A leucine with an aspartate and two glutamates close by, all on one helix, is the landmark of this site on bacterioferritin, a bacterial iron-storage protein. The designs that approach it are 71-residue minibinders.

Target sequence: MDKQKSIQILQAYATGLAAQSLQHKVQSRIFADQGFGKLGEKYAEHASEEMGWVDRFIERILDLGATPQVEAAPAMPVFTDPVEYIKADLKVSVDNVPVLQQVTCSLADDFKTYDILKAYALDEEEDMLWSETQLDLIEKIGLQNWLVKQL

Starting binder: NKVEDAQIDAYILLQLAIKFTKKGLQIIEDNKDGNPAARALAKAYVERGFENFDKYLANLEVVEEVEKEEQ

Here is the predicted structure of the unmutated complex.
Amino acid sequence: MDKQKSIQILQAYATGLAAQSLQHKVQSRIFADQGFGKLGEKYAEHASEEMGWVDRFIERILDLGATPQVEAAPAMPVFTDPVEYIKADLKVSVDNVPVLQQVTCSLADDFKTYDILKAYALDEEEDMLWSETQLDLIEKIGLQNWLVKQL
Amino acid sequence: NKVEDAQIDAYILLQLAIKFTKKGLQIIEDNKDGNPAARALAKAYVERGFENFDKYLANLEVVEEVEKEEQ
């Protein structure tokens, strides 16, 4: 088992996901302020679940005998248009989920870290598919009808 | 309306079921040489697909009940 590889991977995901969680939280409040309460609740739930995963990554780093770090992350854009945000969030998922699947499989000799990242990968896939399906619904029922569903 | 909302939920659940199952099967196809880590990941994807399919079937019962209530 290569502990340094597991620690580096866990730290990278903890840092990136914490930043993404903050963006989801900010976006949830923007959409709620616009009156889209259901959309806001969805992204607030995402933010909470993501901080739960960050907590698990931190716990595993400690179990491996390392000290978790608080690292800077790049600034993330903020959107006022719900559709533009869903598209942007989906693009992040499309770019990152295949990499996460590869990384997860590369950790097979650290079965505890593998199990954590496998479960995380399934949740990330589900979030990506949710975003994709929202865009499909907008095409099927129209933007105005979809927006009414988000109130 | 309640019927339309329930139908949308069913559509989402069915899409999740299909996509998770397809990705799990693709991982098996891509790893015929028996990589245990890839096999375990594929199994997890297929299982999540079946979980969403079960939710879809349960949601169909909700669609039927909501339709009755709106009559």

That leucine is the target's Leu122, and its acidic neighbors are Asp123, Glu125 and Glu126. The binder meets the site with two helices, the first running through Tyr11, Leu16 and Phe20 and the second through Leu41, Tyr45 and Arg48. Every structure and outcome here comes from computation, and none has been checked by experiment. Each round edits the best design so far, called the parent, and is compared with it.

Round 1. How does A40L change affinity for the target?

Prediction: It probably leaves it unchanged. The binder's Ala40, on the second helix, only grazes the target's Tyr114 and Lys118, and the larger leucine does no more. The binder's Ala37 gains contact with Tyr114, but Phe20 and Arg48 slip off the target's Leu122, and Ala44 off Lys118. The parent stays.

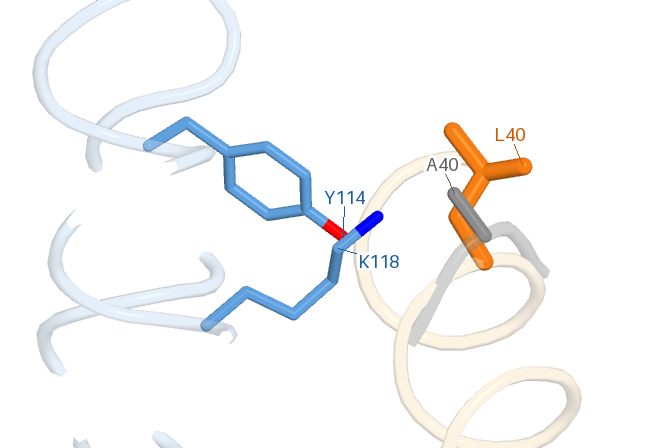
A40L beside Tyr114 and Lys118, with the old side chain in gray, the new one in orange and the target's residues in blue. Each close-up shows one of several predicted models, with close polar atoms joined by dashes; the text goes by what most predictions agree on, which may be fewer bonds.

Round 2. Which direction does binding move with F20D?

Prediction: Steeply downward. The binder's Phe20, on the first helix, lies against the target's Leu122, Glu125, Glu126 and Leu129. With aspartate, the model cannot place the binder reliably, so the new contacts are unknown. Removing a nonpolar ring from two leucines while bringing negative charge near two glutamates is the likely cause. The edit is dropped.

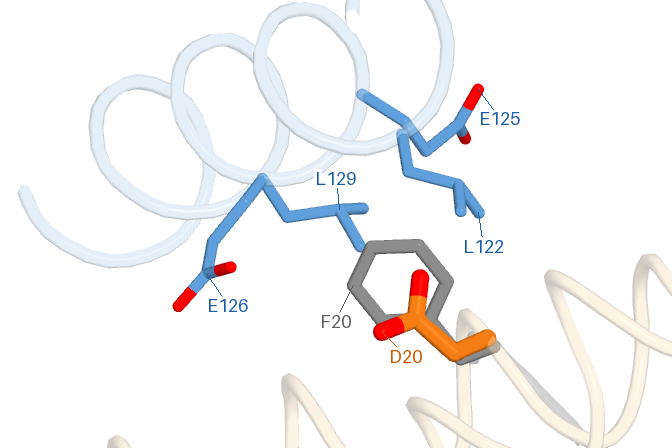
F20D, laid onto the parent's pose, with the target's Leu122, Glu125, Glu126 and Leu129.

Round 3. Is A40G a gain-of-affinity substitution?

Prediction: Yes, affinity improves. Like alanine, the binder's Gly40 only brushes the target's Tyr114 and Lys118, while the binder's Ala37 now rests on Tyr114. Losing the methyl group may let the helix settle more snugly, but A40L produced the same Ala37 contact without benefit, so the contacts do not fully explain the gain. A40G is carried forward.

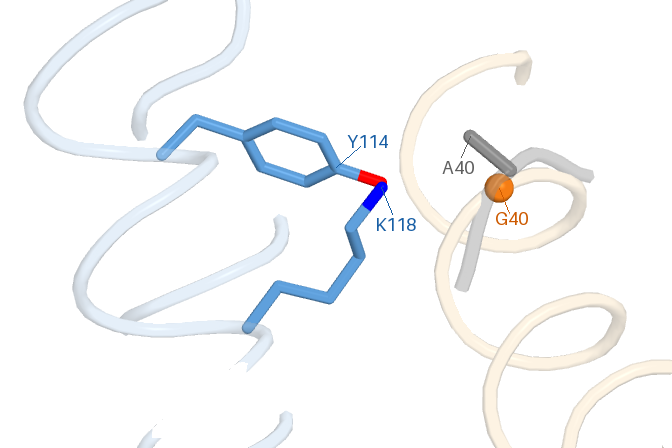
A40G with the target's Tyr114 and Lys118.

Round 4. What does A44I do to affinity?

Prediction: It probably lowers it greatly. Isoleucine touches the same target residues as the binder's Ala44, namely Lys118 and Leu122. One helical turn away, however, the binder's Arg48 loses its salt bridge to the target's Asp123. A side chain that branches right next to the backbone may fit poorly here and disturb its neighbor. Alanine stays.

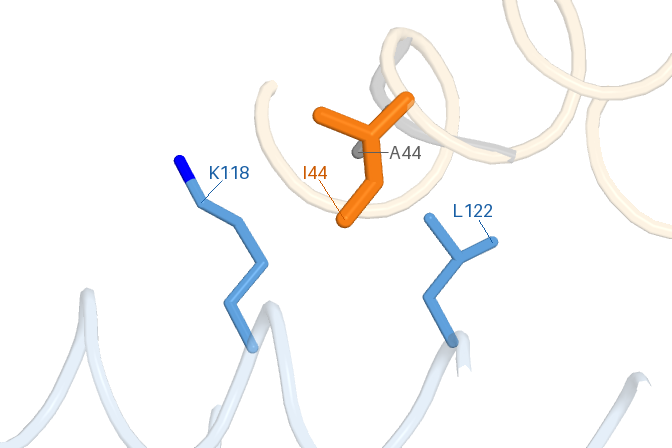
A44I with the target's Lys118 and Leu122.

Round 5. Which way does binding move with F20M?

Prediction: Upward. Methionine keeps all of phenylalanine's contacts, with the target's Leu122, Glu125, Glu126 and Leu129. The second helix also engages Glu126 more closely, as the binder's Arg48 packs against it and Asn52 forms a hydrogen bond with it. A flexible nonpolar chain plausibly covers the leucines while leaving more room than a rigid ring. F20M joins the parent.

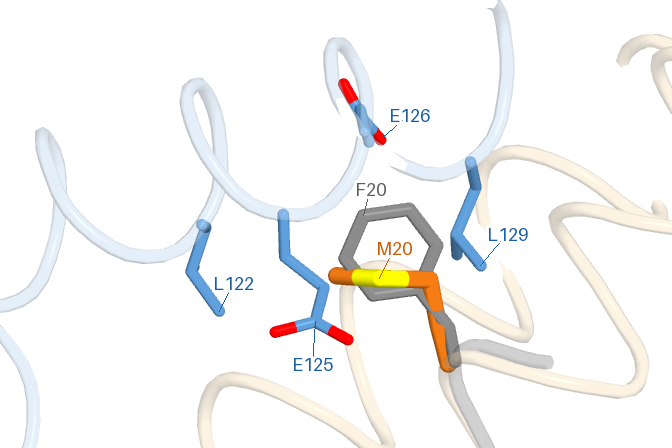
F20M with the target's Leu122, Glu125, Glu126 and Leu129.

Round 6. Does N52R bring a gain in affinity?

Prediction: No, affinity is about the same. The hydrogen bond from the binder's Asn52 to the target's Glu126 becomes a salt bridge. That glutamate already pairs with the binder's Arg48, so a second positive partner may have little to add. The parent keeps asparagine.

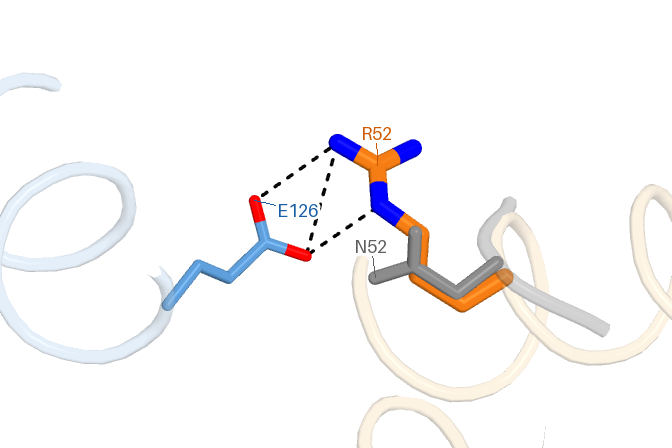
N52R with the target's Glu126.

Round 7. How does R48I affect affinity for the target?

Prediction: It probably cuts it sharply. The binder's Arg48 lays its chain across the target's Leu122 and Glu126 and forms salt bridges with Asp123 and Glu126. Isoleucine retains only the Leu122 contact. The binder's Met20 also leaves Leu122, and Asn52 loses its bond to Glu126. Nonpolar packing alone appears unable to replace the charge pairing, and the edit is discarded.

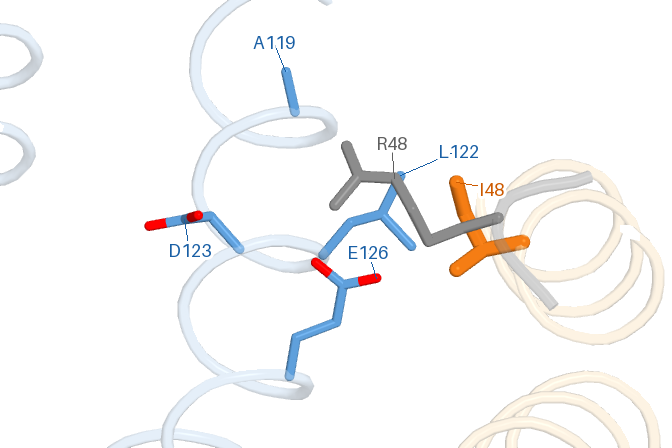
R48I with the target's Ala119, Leu122, Asp123 and Glu126.

Round 8. In which direction does A44K take binding?

Prediction: Nowhere; it stays flat. Lysine keeps the contact that the binder's Ala44 makes with the target's Leu122 but gives up Lys118, and the binder's Lys23 loses its salt bridge to Glu125. Since lysine is tolerated where isoleucine is not, shape probably matters more than length: an unbranched chain can bend out of the way. The parent is unchanged.

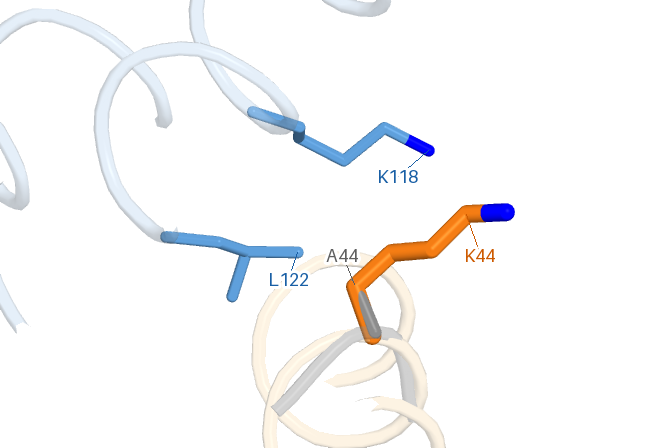
A44K with the target's Lys118 and Leu122.

Round 9. Do M20F, K23R and N52F together give a gain in affinity?

Prediction: No, they reduce it. The binder's Phe20 touches the same target residues as methionine, Arg23 keeps the Glu125 salt bridge and adds packing there, and Phe52 leans on Glu126 in place of a hydrogen bond. Elsewhere, the binder's Tyr11 and Ile12 leave the target's Leu137, and Arg48 no longer packs against Glu126. Undoing F20M may contribute, but the three effects cannot be separated. None is kept.

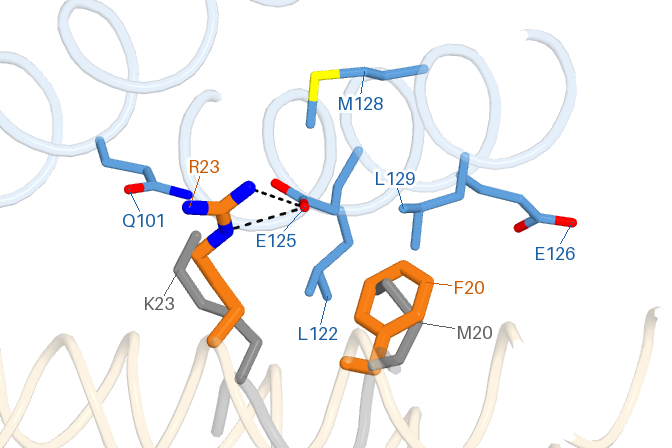
M20F and K23R with the target's Gln101, Leu122, Glu125, Glu126, Met128 and Leu129.

Round 10. How do L16R, L41I and R48D change affinity?

Prediction: They probably lower it by a wide margin. The binder's position 16 trades packing on the target's Leu129 for contact and a salt bridge with Glu126. Ile41 keeps Lys118 and the backbone hydrogen bond to Tyr114, but shifts from Gln101 and Cys105 to Thr104 and Tyr114. Asp48 loses both of arginine's salt bridges and scarcely reaches Leu122. The binder's Met20 and Ala37 lose packing too. Given round 7, removing Arg48 is a likely contributor, though it is not isolated here. The parent stands.

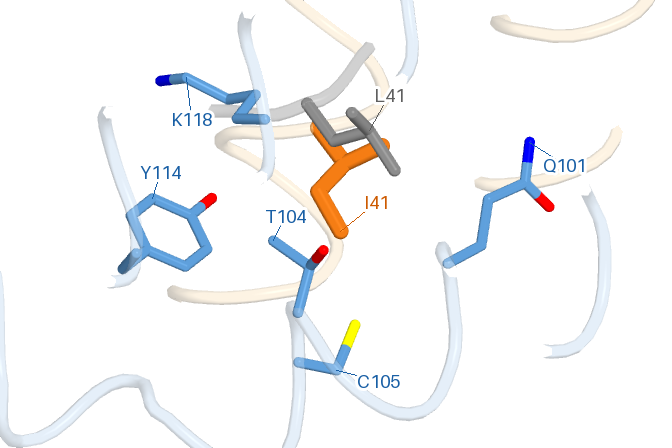
L41I with the target's Gln101, Thr104, Cys105, Tyr114 and Lys118.

Round 11. Which direction does binding move with R48E?

Prediction: Far downward. The binder's Glu48 still touches the target's Glu126, but now like charges face each other, and the salt bridges and Leu122 contact are gone. Repulsion probably adds to the cost, although neutral isoleucine also fares badly, which points to the lost charge pairing as the common cause. Arginine remains.

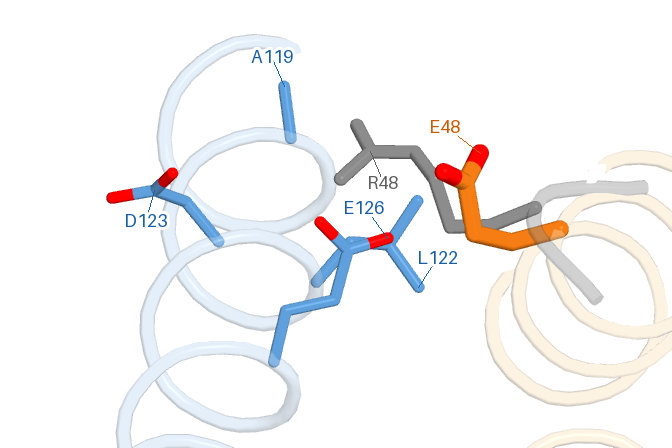
R48E with the target's Ala119, Leu122, Asp123 and Glu126.

Round 12. Is Y45F a gain-of-affinity substitution?

Prediction: No, affinity is essentially unchanged. Without its hydroxyl, the binder's residue 45 loses hydrogen bonds to the target's Gln101 and Glu125, while the ring still covers Leu122 and Glu125. The binder's Lys23 swaps its Glu125 salt bridge for a hydrogen bond to Gln101. Either the hydroxyl adds little or this rearrangement compensates. The parent keeps tyrosine.

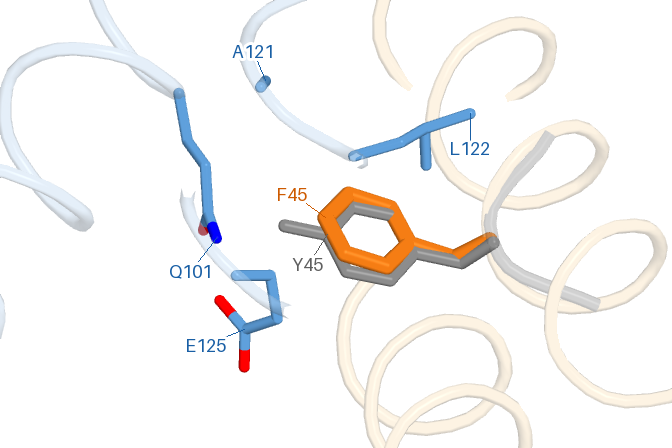
Y45F with the target's Gln101, Ala121, Leu122 and Glu125.

Round 13. What happens to affinity with L41V?

Prediction: It probably holds steady. The binder's Leu41 reaches the target's Gln101, Cys105 and Lys118. The shorter valine gives up the first two, keeps Lys118 and packs against Tyr114. The backbone hydrogen bond to Tyr114 survives, which may help explain why a smaller nonpolar residue suffices. Leucine is retained.

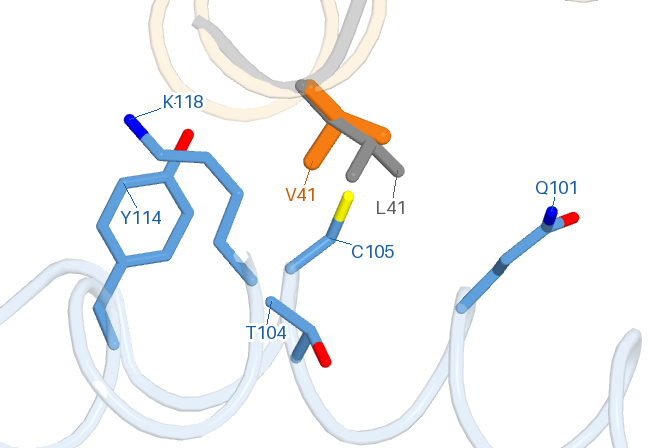
L41V with the target's Gln101, Thr104, Cys105, Tyr114 and Lys118.

Round 14. Which way does binding move with I12L, K19L and L41H?

Prediction: Sharply downward. In the parent, the binder's Ile12 sits on the target's Thr133 and Leu137, Lys19 lies along Leu129 and pairs with Glu132, and Leu41 contacts Gln101, Cys105 and Lys118. The variant has no dependable modelled arrangement, so its contacts cannot be read. Altered shape at 12, lost charge at 19 and a polar ring at 41 could each play a part. All are dropped.

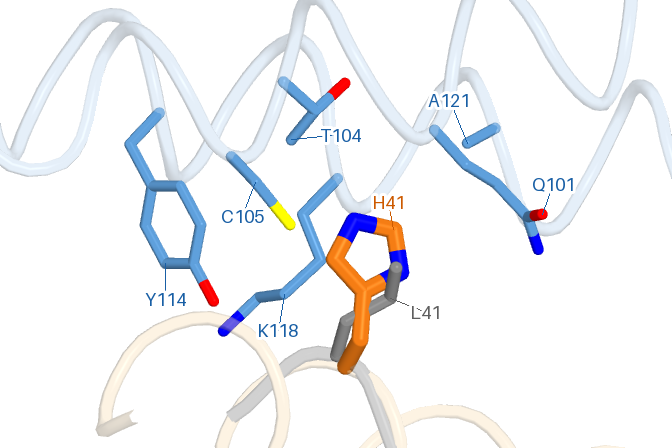
L41H with the target's Gln101, Thr104, Cys105, Tyr114, Lys118 and Ala121.

Round 15. Do L16I, I27M and N52V together bring a gain in affinity?

Prediction: Yes, affinity rises. The binder's Ile16 keeps leucine's contact with the target's Leu129 and adds Trp130. Met27 just reaches Gln101, where isoleucine had no consistent partner, and Val52 replaces a hydrogen bond to Glu126 with packing. The binder's Asp5 gains a salt bridge to the target's Lys38 and Gln15 meets Thr133, though Met20 leaves Glu126. Broader nonpolar contact may be responsible, but no single edit can be credited. All three enter the parent.

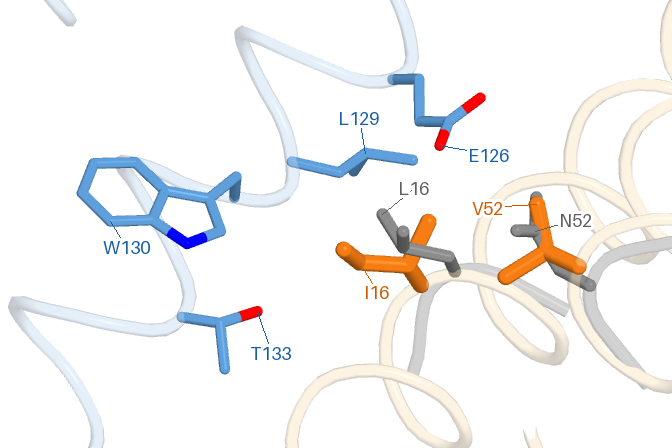
L16I and N52V with the target's Glu126, Leu129, Trp130 and Thr133.

Round 16. How do D5N, K19G and L41F change affinity for the target?

Prediction: They probably leave it where it is. The binder's Asn5 loses the salt bridge to the target's Lys38 and only skims Lys149. Gly19 gives up salt bridges to Glu132 and Asp136 and most of the Leu129 contact. Phe41 keeps leucine's contacts and adds Thr104 and Ala121, while the binder's Ile16 picks up Glu126. The extra packing may offset the lost charge pairs, or those pairs may matter little. The parent stays.

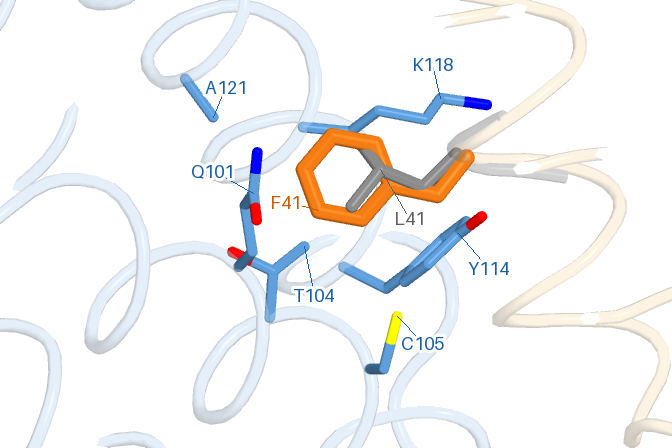
L41F with the target's Gln101, Thr104, Cys105, Tyr114, Lys118 and Ala121.

Round 17. Which direction does binding move with K43E?

Prediction: Neither way. Position 43 on the binder's second helix makes no lasting contact with the target as either lysine or glutamate, which probably explains why reversing its charge has so little effect. The edit is not adopted.

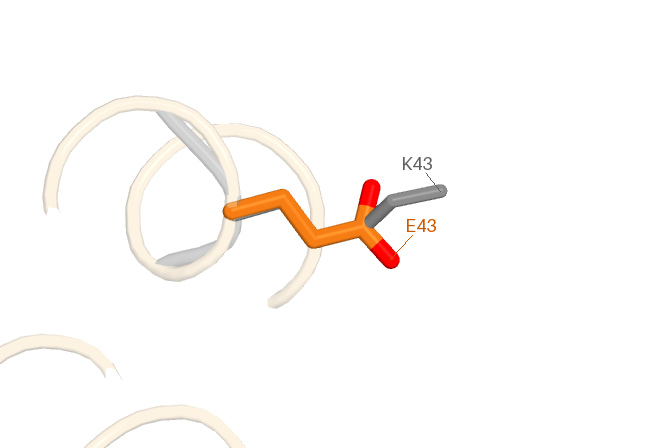
K43E, with no target residue near enough to be drawn.

The best design overall is the one from round 15, carrying L16I, F20M, I27M, A40G and N52V. It is predicted to bind far better than the starting design, and its interface is modelled with confidence.

Final binder: NKVEDAQIDAYILLQIAIKMTKKGLQMIEDNKDGNPAARGLAKAYVERGFEVFDKYLANLEVVEEVEKEEQ

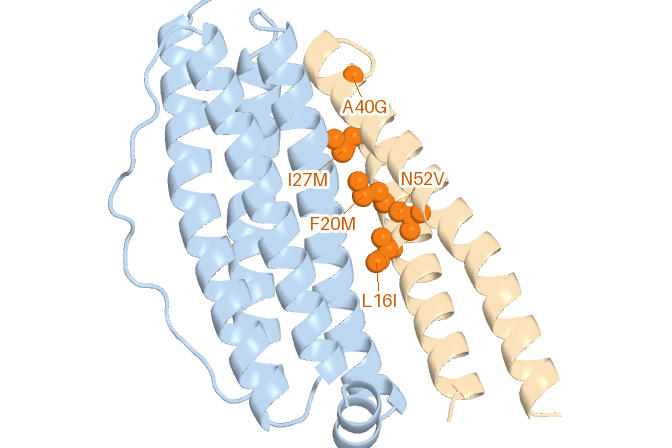
The whole final complex, with the target in pale blue, the binder in pale orange and the side chains that differ from the start as orange spheres.

For this target, the predictions favor nonpolar cover over Leu122 and Leu129, with positive charge directed at the acids beside them. The binder's position 48 is best left as arginine, pairing with the target's Asp123 and Glu126. Position 20 favors methionine over phenylalanine, position 44 suits alanine and tolerates lysine, and position 40 does best as glycine. At 45, either tyrosine or phenylalanine serves. Position 41 accepts leucine or valine near the target's Tyr114 and Lys118, and phenylalanine is tolerated alongside other edits.

The binder's Ile16, Met27 and Val52 are favored as a set. Its Ile8, Tyr11 and Ile12 extend the modelled interface over the target's Leu137, and Lys19 and Lys23 supply further salt bridges, though none of these residues is tested alone. The predictions argue against aspartate at 20, isoleucine at 44, and isoleucine or an acidic residue at 48, and they show no reward for adding positive charge at 52 or reversing the charge at 43.